Engineer: How does a binder grip a helical surface where small alanines and larger hydrophobic side chains lie among charged groups? That is the problem at this site on 4-oxalocrotonate tautomerase from Chelatococcus, and our starting point is an 83-residue minibinder.

The target: MPIIEVKYAAAQGRRVARSDIAKAASALAADVLGKSPAVTAVVVEEVAAQNWFCGGRALAESGLASFWLSIRITEGTNTRAEMGDFVAATFSAMGSLLGPVHEESYVHVMEARGFAYGYGGRTQDERETGRRAGATA

The starting binder: SDSEKVKEELRKMAEAVANFIIGLNEKSKKDLKKMRKKIKKVLKKVRKRFGDDLSGFSNNERAQVEFLKVAARIAKRKIKAMD

Computed backbone of the complex, before any changes:
């Protein structure tokens, strides 16, 4: 049900399989946020280090890695504590895979309204029966 | 220093856990028990050396502590599901 987007630049000299990044992201979503791997999409995009700037300095100059992981989840399906755990765990896991990361690497947990988010042409409210955003007022 | 040695152990364990997670669904109950035991040992060293005072930890180091706590909980849950 979540869609995860990972943009990254690996540290200088570091080779990382994109599939390893996808597996790690999916495992963290499953085991920290309780999401089903069978309905988790992960899009992984490598960005050239000379095109990625942290604090005004290109990663190609520092040799550091960076990443921007965004996950969209259905609103109300996770607690603040679970989201905080995901932010911390993902940052550490990505740093271990990509090499030394710039501290300005981002994890964004985005909540989507269940009536306005879905896959396969159906909203999450439709799939989760009785999980409608708000009561009729 | 002893503080820096514990922080280096923390970093190394976080790296080992990250690599372990890549193949998580292929891990045996024995592998999960081993990894959880190693994680708990490192977390115990951190607690012994620093207590509740992590004010001197970088954001990376704090994230590593939380990652290990999360990973230990995941391993415990998976082991229990195999019983």
């Amino acid at each position: 049900m979540p869609i995860i987007e990972v943009k990254y630049a690996a540290a200088q000299g570091r080779r990382v399989a994109r599939s390893d990044i996808a597996k790690a992201a999916s495992a963290l979503a499953a085991d920290v946020l309780g999401k089903s791997p069978a309905v988790t999409a992960v899009v992984v995009e490598e960005v050239a280090a000379q095109n990625w700037f942290c604090g005004g300095r290109a990663l190609a100059e520092s040799g550091l890695a960076s990443f921007w992981l965004s996950i969209r989840i259905t609103e109300g399906t996770n607690t603040r504590a679970e989201m905080g755990d995901f932010v911390a765990a993902t940052f550490s896991a990505m740093g271990s895979l990509l090499g030394p990361v710039h501290e300005e690497s981002y994890v964004h947990v985005m909540e989507a309204r269940g009536f306005a988010y879905g896959y396969g042409g159906r909203t999450q409210d439709e799939r989760e029966t009785g999980r409608r955003a708000g009561a009729t007022a | 220093s002893d503080s820096e040695k514990v922080k280096e152990e923390l970093r190394k364990m976080a790296e080992a856990v990250a690599n372990f997670i890549i193949g998580l669904n292929e891990k045996s109950k024995k592998d999960l028990k081993k990894m959880r035991k190693k994680i708990k040992k490192v977390l115990k060293k951190v607690r012994k050396r620093f207590g509740d005072d992590l004010s001197g930890f970088s954001n990376n180091e704090r994230a590593q502590v939380e990652f290990l706590k999360v990973a230990a909980r995941i391993a415990k849950r998976k082991i229990k599901a195999m019983d």

Analyst: The binder meets it with helices 1 and 3. All the structures and outcomes here are computed predictions, not measurements.

Engineer: What's A63K, in helix 3, likely to do to binding?

Analyst: Likely diminish it. The binder's Ala63 rests against the target's Phe91, and with lysine there is no reliable bound arrangement. A long, charged side chain probably fits poorly beside that ring.

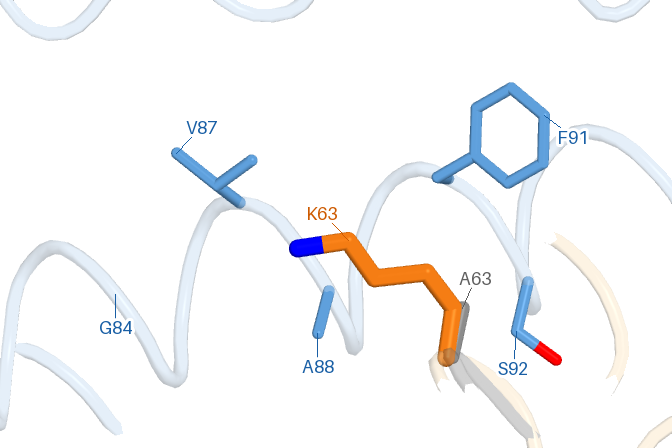
A63K laid onto the earlier pose near target Ala88, Phe91 and Ser92, with the old side chain gray, the new one orange and target residues blue. The close-ups each come from a single predicted structure, whose polar contacts are dashed; the text goes by what most predictions agree on, which may be fewer bonds.

Engineer: Assess whether I22R, in helix 1, damages binding.

Analyst: It does; predicted binding suffers badly. Ile22 lies against the target's Asp20 and Lys23. Arginine could in principle pair with that aspartate, but this candidate cannot be placed with confidence, suggesting that isoleucine's compact shape matters more.

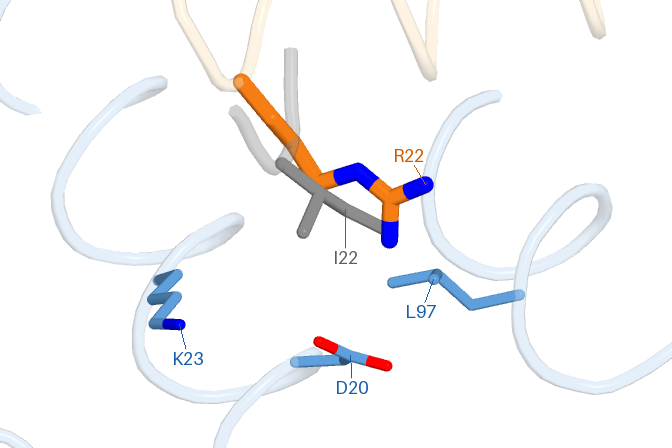
I22R beside target Asp20, Lys23 and Leu97.

Engineer: If you tried N19Y, also in helix 1, what would you anticipate?

Analyst: A predicted improvement. Asn19 only grazes the target's Leu97, whereas tyrosine settles against it, plausibly because an aromatic ring covers leucine better than a small polar amide does. This becomes the current lead.

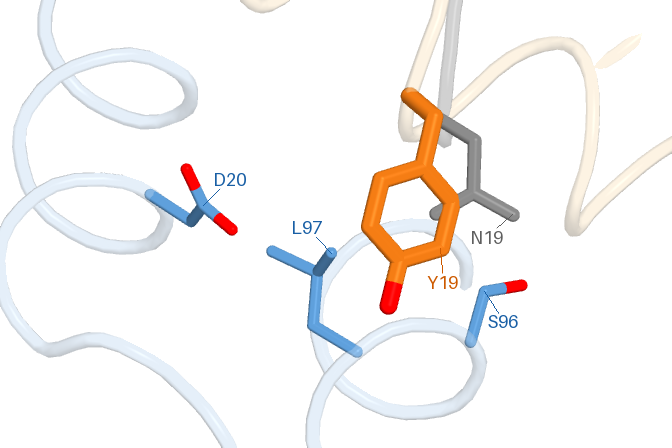
N19Y beside target Asp20, Ser96 and Leu97.

Engineer: What are I22K and, in helix 3, E66M likely to do together?

Analyst: Likely diminish binding sharply. Ile22 touches the target's Asp20, Lys23 and Ala24, while the binder's Glu66 skims target Ala88. The candidate has no dependable placement. The arginine result makes Lys22 the suspect, but the mutations aren't separated.

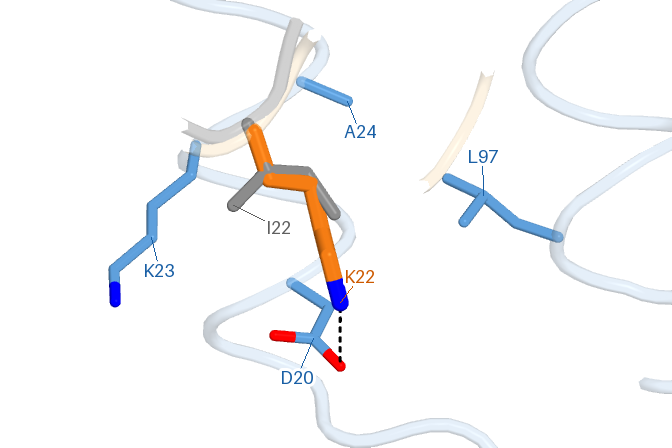
I22K beside target Asp20, Lys23 and Ala24.

Engineer: Does N60T, early in helix 3, damage binding?

Analyst: It doesn't; predicted binding improves greatly. Asn60 hydrogen-bonds to the backbone of target Val101. Thr60 instead uses its own backbone to bond to target Glu103, and the binder's Asn59 gains a similar bond. Threonine may position the start of the helix to receive that acid. This is now the current lead.

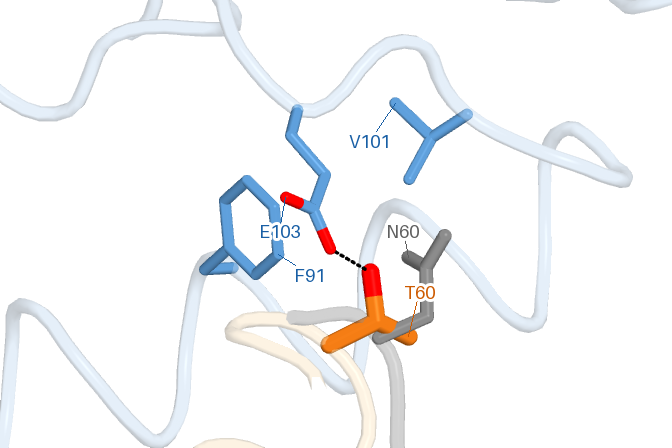
N60T beside target Phe91, Val101 and Glu103.

Engineer: What would you anticipate from E66H with K78R, both in helix 3?

Analyst: An improvement in modelled binding. Glu66 touches target Ala88 but puts a negative charge near target Asp85. Histidine keeps the alanine contact while touching and hydrogen-bonding to the aspartate. Arg78 preserves lysine's salt bridge to target Asp31. Relief of repulsion is a plausible cause, though neither mutation is isolated. Both enter the current lead.

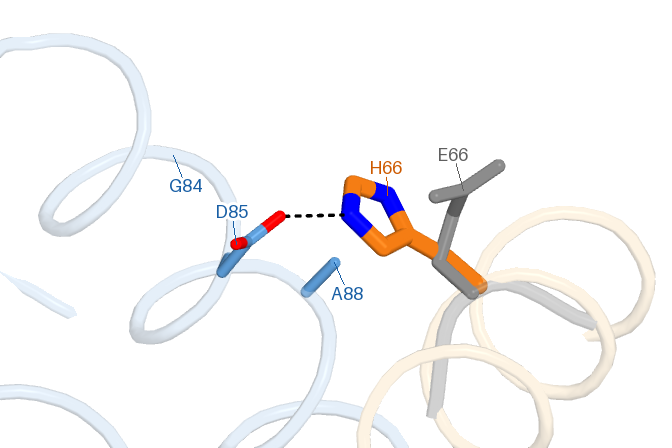
E66H beside target Gly84, Asp85 and Ala88.

Engineer: What's H66Q likely to do?

Analyst: Likely nothing. Like histidine, glutamine hydrogen-bonds to target Asp85 and touches target Ala88, so the ring seems dispensable. The binder's Ala18 also reaches target Leu97, but the current lead keeps His66.

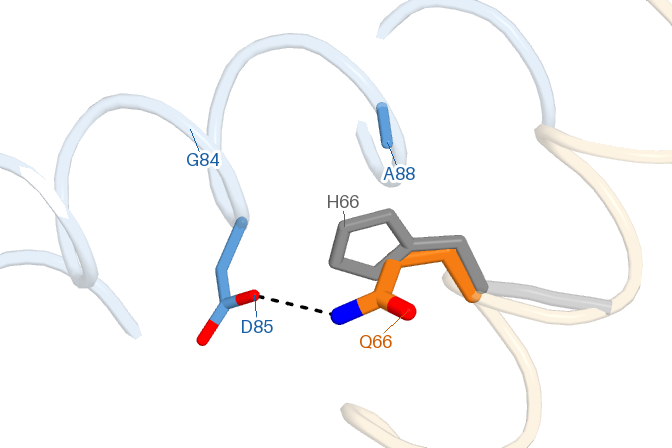
H66Q beside target Gly84, Asp85 and Ala88.

Engineer: Assess whether E15D in helix 1, with I74M in helix 3, damages binding.

Analyst: It doesn't; predicted binding is stable. Asp15 trades glutamate's salt bridge with target Arg14 for a hydrogen bond to target Ser96. Met74 keeps isoleucine's contact with target Asp31 and adds target Leu28, while binder Val70 gains target Ala89. However, the binder's Thr60 and Arg77 lose hydrogen bonds to the target's Glu103 and Asp31, respectively. Gains and losses may cancel, and neither mutation is kept.

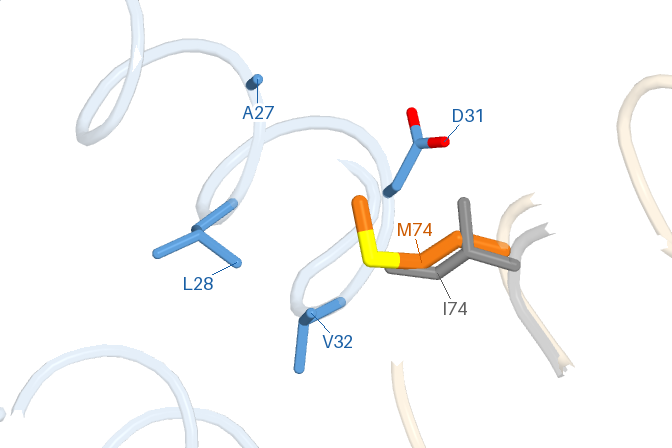
I74M beside target Ala27, Leu28, Asp31 and Val32.

Engineer: If you tried R78N, what outcome would you anticipate?

Analyst: A predicted decline. Arg78 forms a salt bridge with target Asp31, which the shorter, neutral asparagine scarcely reaches. The binder's Ile21 also loses contact with target Ala24. Position 78 appears to need length and positive charge.

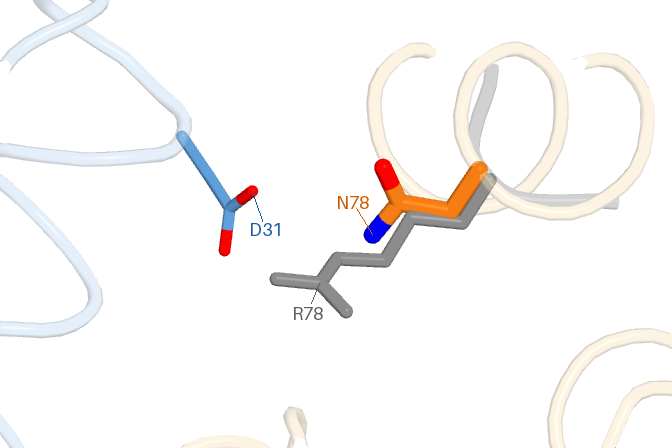
R78N beside target Asp31.

Engineer: What's I22Y likely to do to binding?

Analyst: Likely diminish it greatly. Tyrosine retains isoleucine's contacts with target Asp20 and Lys23 and adds target Ala24. But the binder's Ile21 loses that alanine, and its Thr60 loses its bonds to target Glu103. The bulky ring may shift the whole binder.

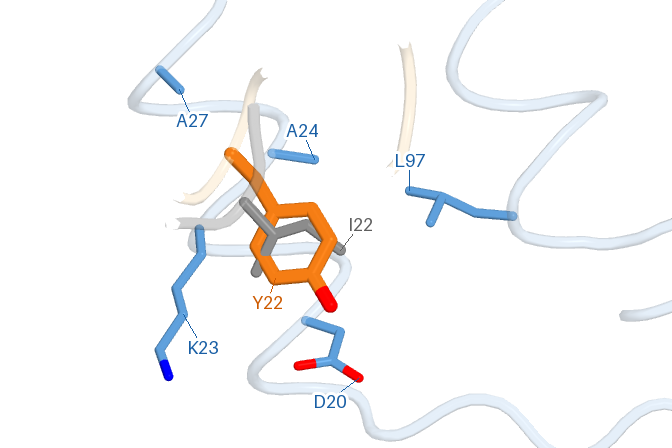
I22Y beside target Asp20, Lys23 and Ala24.

Engineer: Does S58R, in the loop before helix 3, damage binding when combined with A63I?

Analyst: It does; computed binding suffers. Ser58 brushes target Glu103, while arginine finds no lasting partner. Ile63 touches target Ala88 as well as Phe91, yet the binder's Asn59 and Thr60 lose their backbone bonds to Glu103, and its Ile21 leaves target Ala24. Bulk at 63 may prop the helix away, though either mutation could contribute.

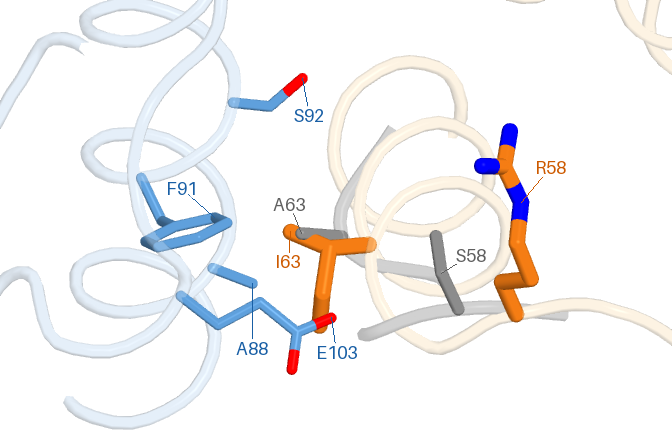
A63I and S58R beside target Ala88, Phe91 and Glu103.

Engineer: What would you anticipate from V70Y, midway along helix 3?

Analyst: A steep decline in predicted binding. Valine and tyrosine both lie against target Asp85. With tyrosine, binder Ala18 gains target Leu97, but binder Asn59 and Thr60 lose hydrogen bonds to target Glu103. The larger ring probably changes how the helix sits.

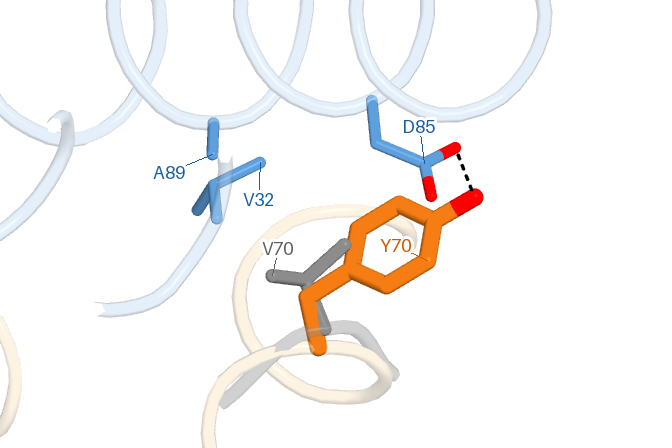
V70Y beside target Val32, Asp85 and Ala89.

Engineer: What's A18R, in helix 1, likely to do?

Analyst: Likely weaken binding severely. Ala18 nestles against target Ala93, and the arginine candidate yields no trustworthy complex. Such a close meeting of methyl groups presumably leaves little room for a large, charged side chain.

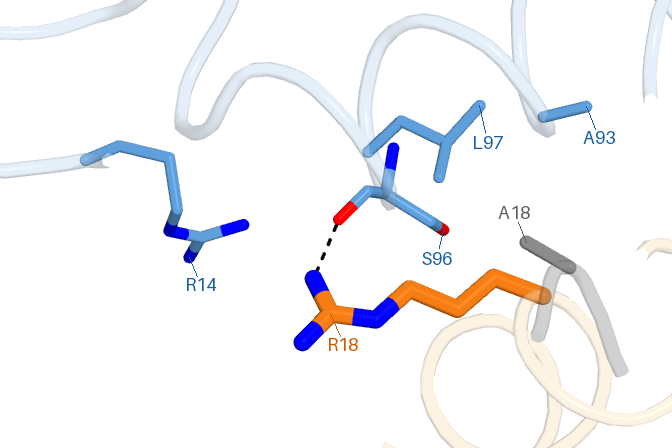
A18R beside target Arg14, Ala93, Ser96 and Leu97.

Engineer: Assess whether H66R damages binding.

Analyst: It doesn't; modelled binding holds steady. Arginine replaces histidine's hydrogen bond to target Asp85 with a salt bridge and touches target Gly84 as well as Ala88. A neutral hydrogen-bonding partner apparently serves as well as a charged one, and His66 stays.

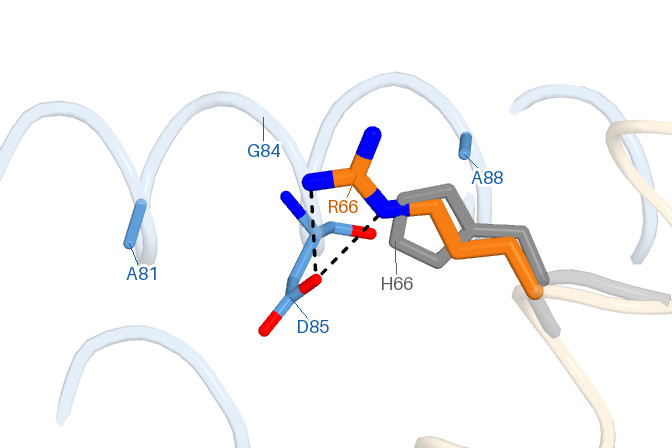
H66R beside target Gly84, Asp85 and Ala88.

Engineer: If you tried F67L with R73K, both in helix 3, what would you expect?

Analyst: A predicted decline. Leu67 keeps phenylalanine's contacts with the target's Ala89, Ser92 and Ala93, but Lys73 hardly reaches target Asp85, arginine's salt-bridge partner. The binder's Ala63 and Val70 gain packing, while its Ile21 loses target Ala24 and its Thr60 loses its bonds to target Glu103. This pair alone can't apportion the blame.

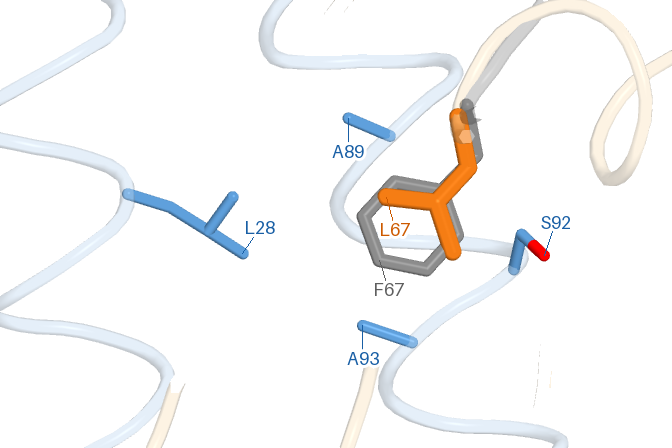
F67L beside target Leu28, Ala89, Ser92 and Ala93.

Engineer: What's A63L likely to do to binding?

Analyst: Likely diminish it a great deal. Leucine adds target Ala88 to alanine's contact with target Phe91, but binder Asn59 and Thr60 lose their backbone bonds to target Glu103. In helix 1, Ala18 gains target Leu97 and Ile21 loses target Ala24. Together with the lysine and isoleucine candidates, this suggests that position 63 has little spare room.

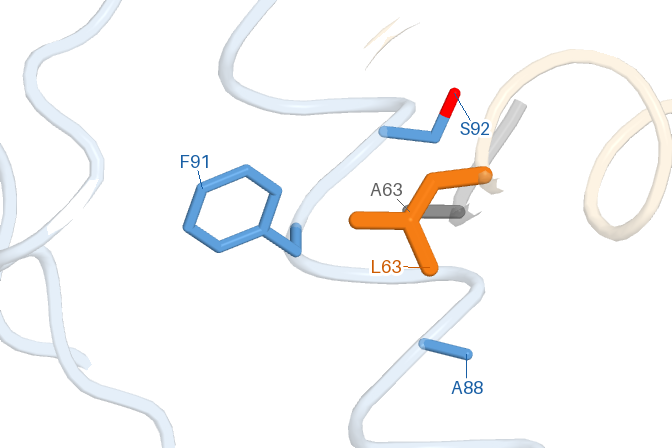
A63L beside target Ala88, Phe91 and Ser92.

Engineer: Do I74Q and R77K, late in helix 3, together damage binding?

Analyst: They do; predicted binding suffers. Gln74 touches target Asp31 as isoleucine does, but Lys77 loses arginine's hydrogen bond to that residue's backbone. Binder Val70 gains target Val32, while binder Ile21 and Thr60 lose contacts. The Arg77 bond also disappears in the E15D and I74M candidate at no net cost, so its loss may not be the whole explanation.

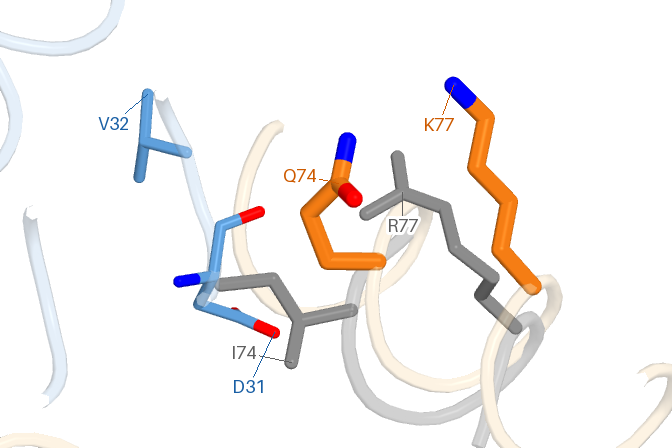
I74Q and R77K beside target Asp31 and Val32.

Engineer: What would you anticipate from F67L alone?

Analyst: A decline in computed binding. Leucine meets the same target residues as phenylalanine, Ala89, Ser92 and Ala93, so those contacts don't explain it. Binder Ala63 gains target Ser92 and binder Ile21 loses target Ala24, hinting at a small shift. The broad ring may cover this patch better.

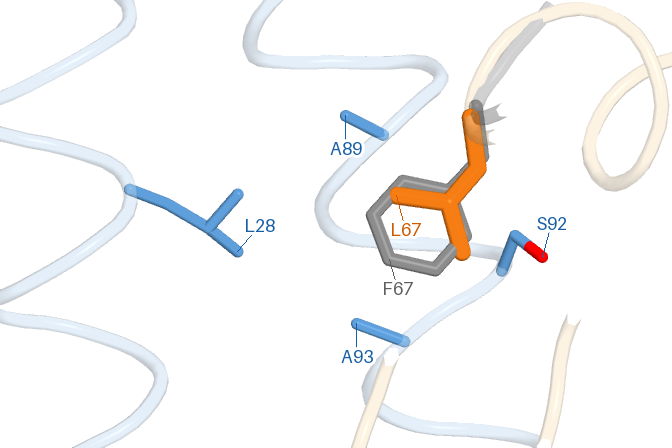
F67L beside target Leu28, Ala89, Ser92 and Ala93.

Engineer: Which design comes out best overall?

Analyst: The one carrying N19Y, N60T, E66H and K78R. It is predicted to bind far better than the start, with a confidently modelled interface.

Its sequence: SDSEKVKEELRKMAEAVAYFIIGLNEKSKKDLKKMRKKIKKVLKKVRKRFGDDLSGFSNTERAQVHFLKVAARIAKRRIKAMD

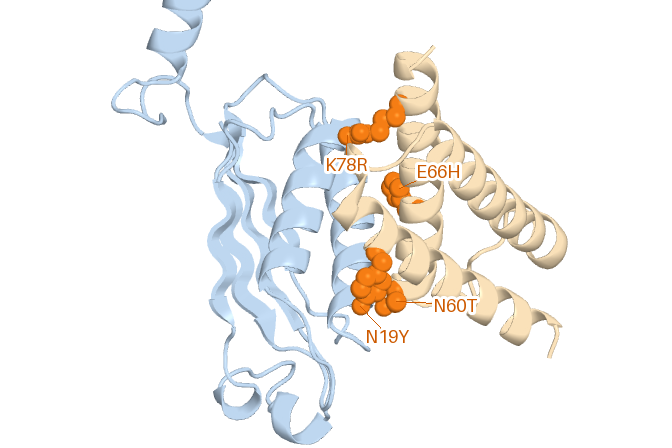
The final complex, with the target pale blue, the binder pale orange and side chains that differ from the start as orange spheres.

Engineer: So what does this target want from a binder?

Analyst: The predictions favor a close-fitting hydrophobic center. On the binder, that means small alanines at 18 and 63, compact branched side chains at Ile22 and Val70, and aromatic rings at Tyr19 and Phe67. Tyr19 covers target Leu97 and, in the final complex, also hydrogen-bonds to target Arg14.

Around that center, they favor partners for the target's acids. The binder's Asn59 and Thr60 hold target Glu103. Target Asp85 takes binder Arg73 and a hydrogen-bond donor at 66, where histidine, glutamine and arginine do about equally well. Target Asp31 takes binder Arg77 at its backbone and a long, positive side chain at 78.

They argue against long or bulky side chains at binder positions 18, 22, 63 and 70, against leucine at 67, and against a short, neutral residue at 78. An extra local contact is a poor bargain when it comes with the loss of the backbone hydrogen bonds to target Glu103.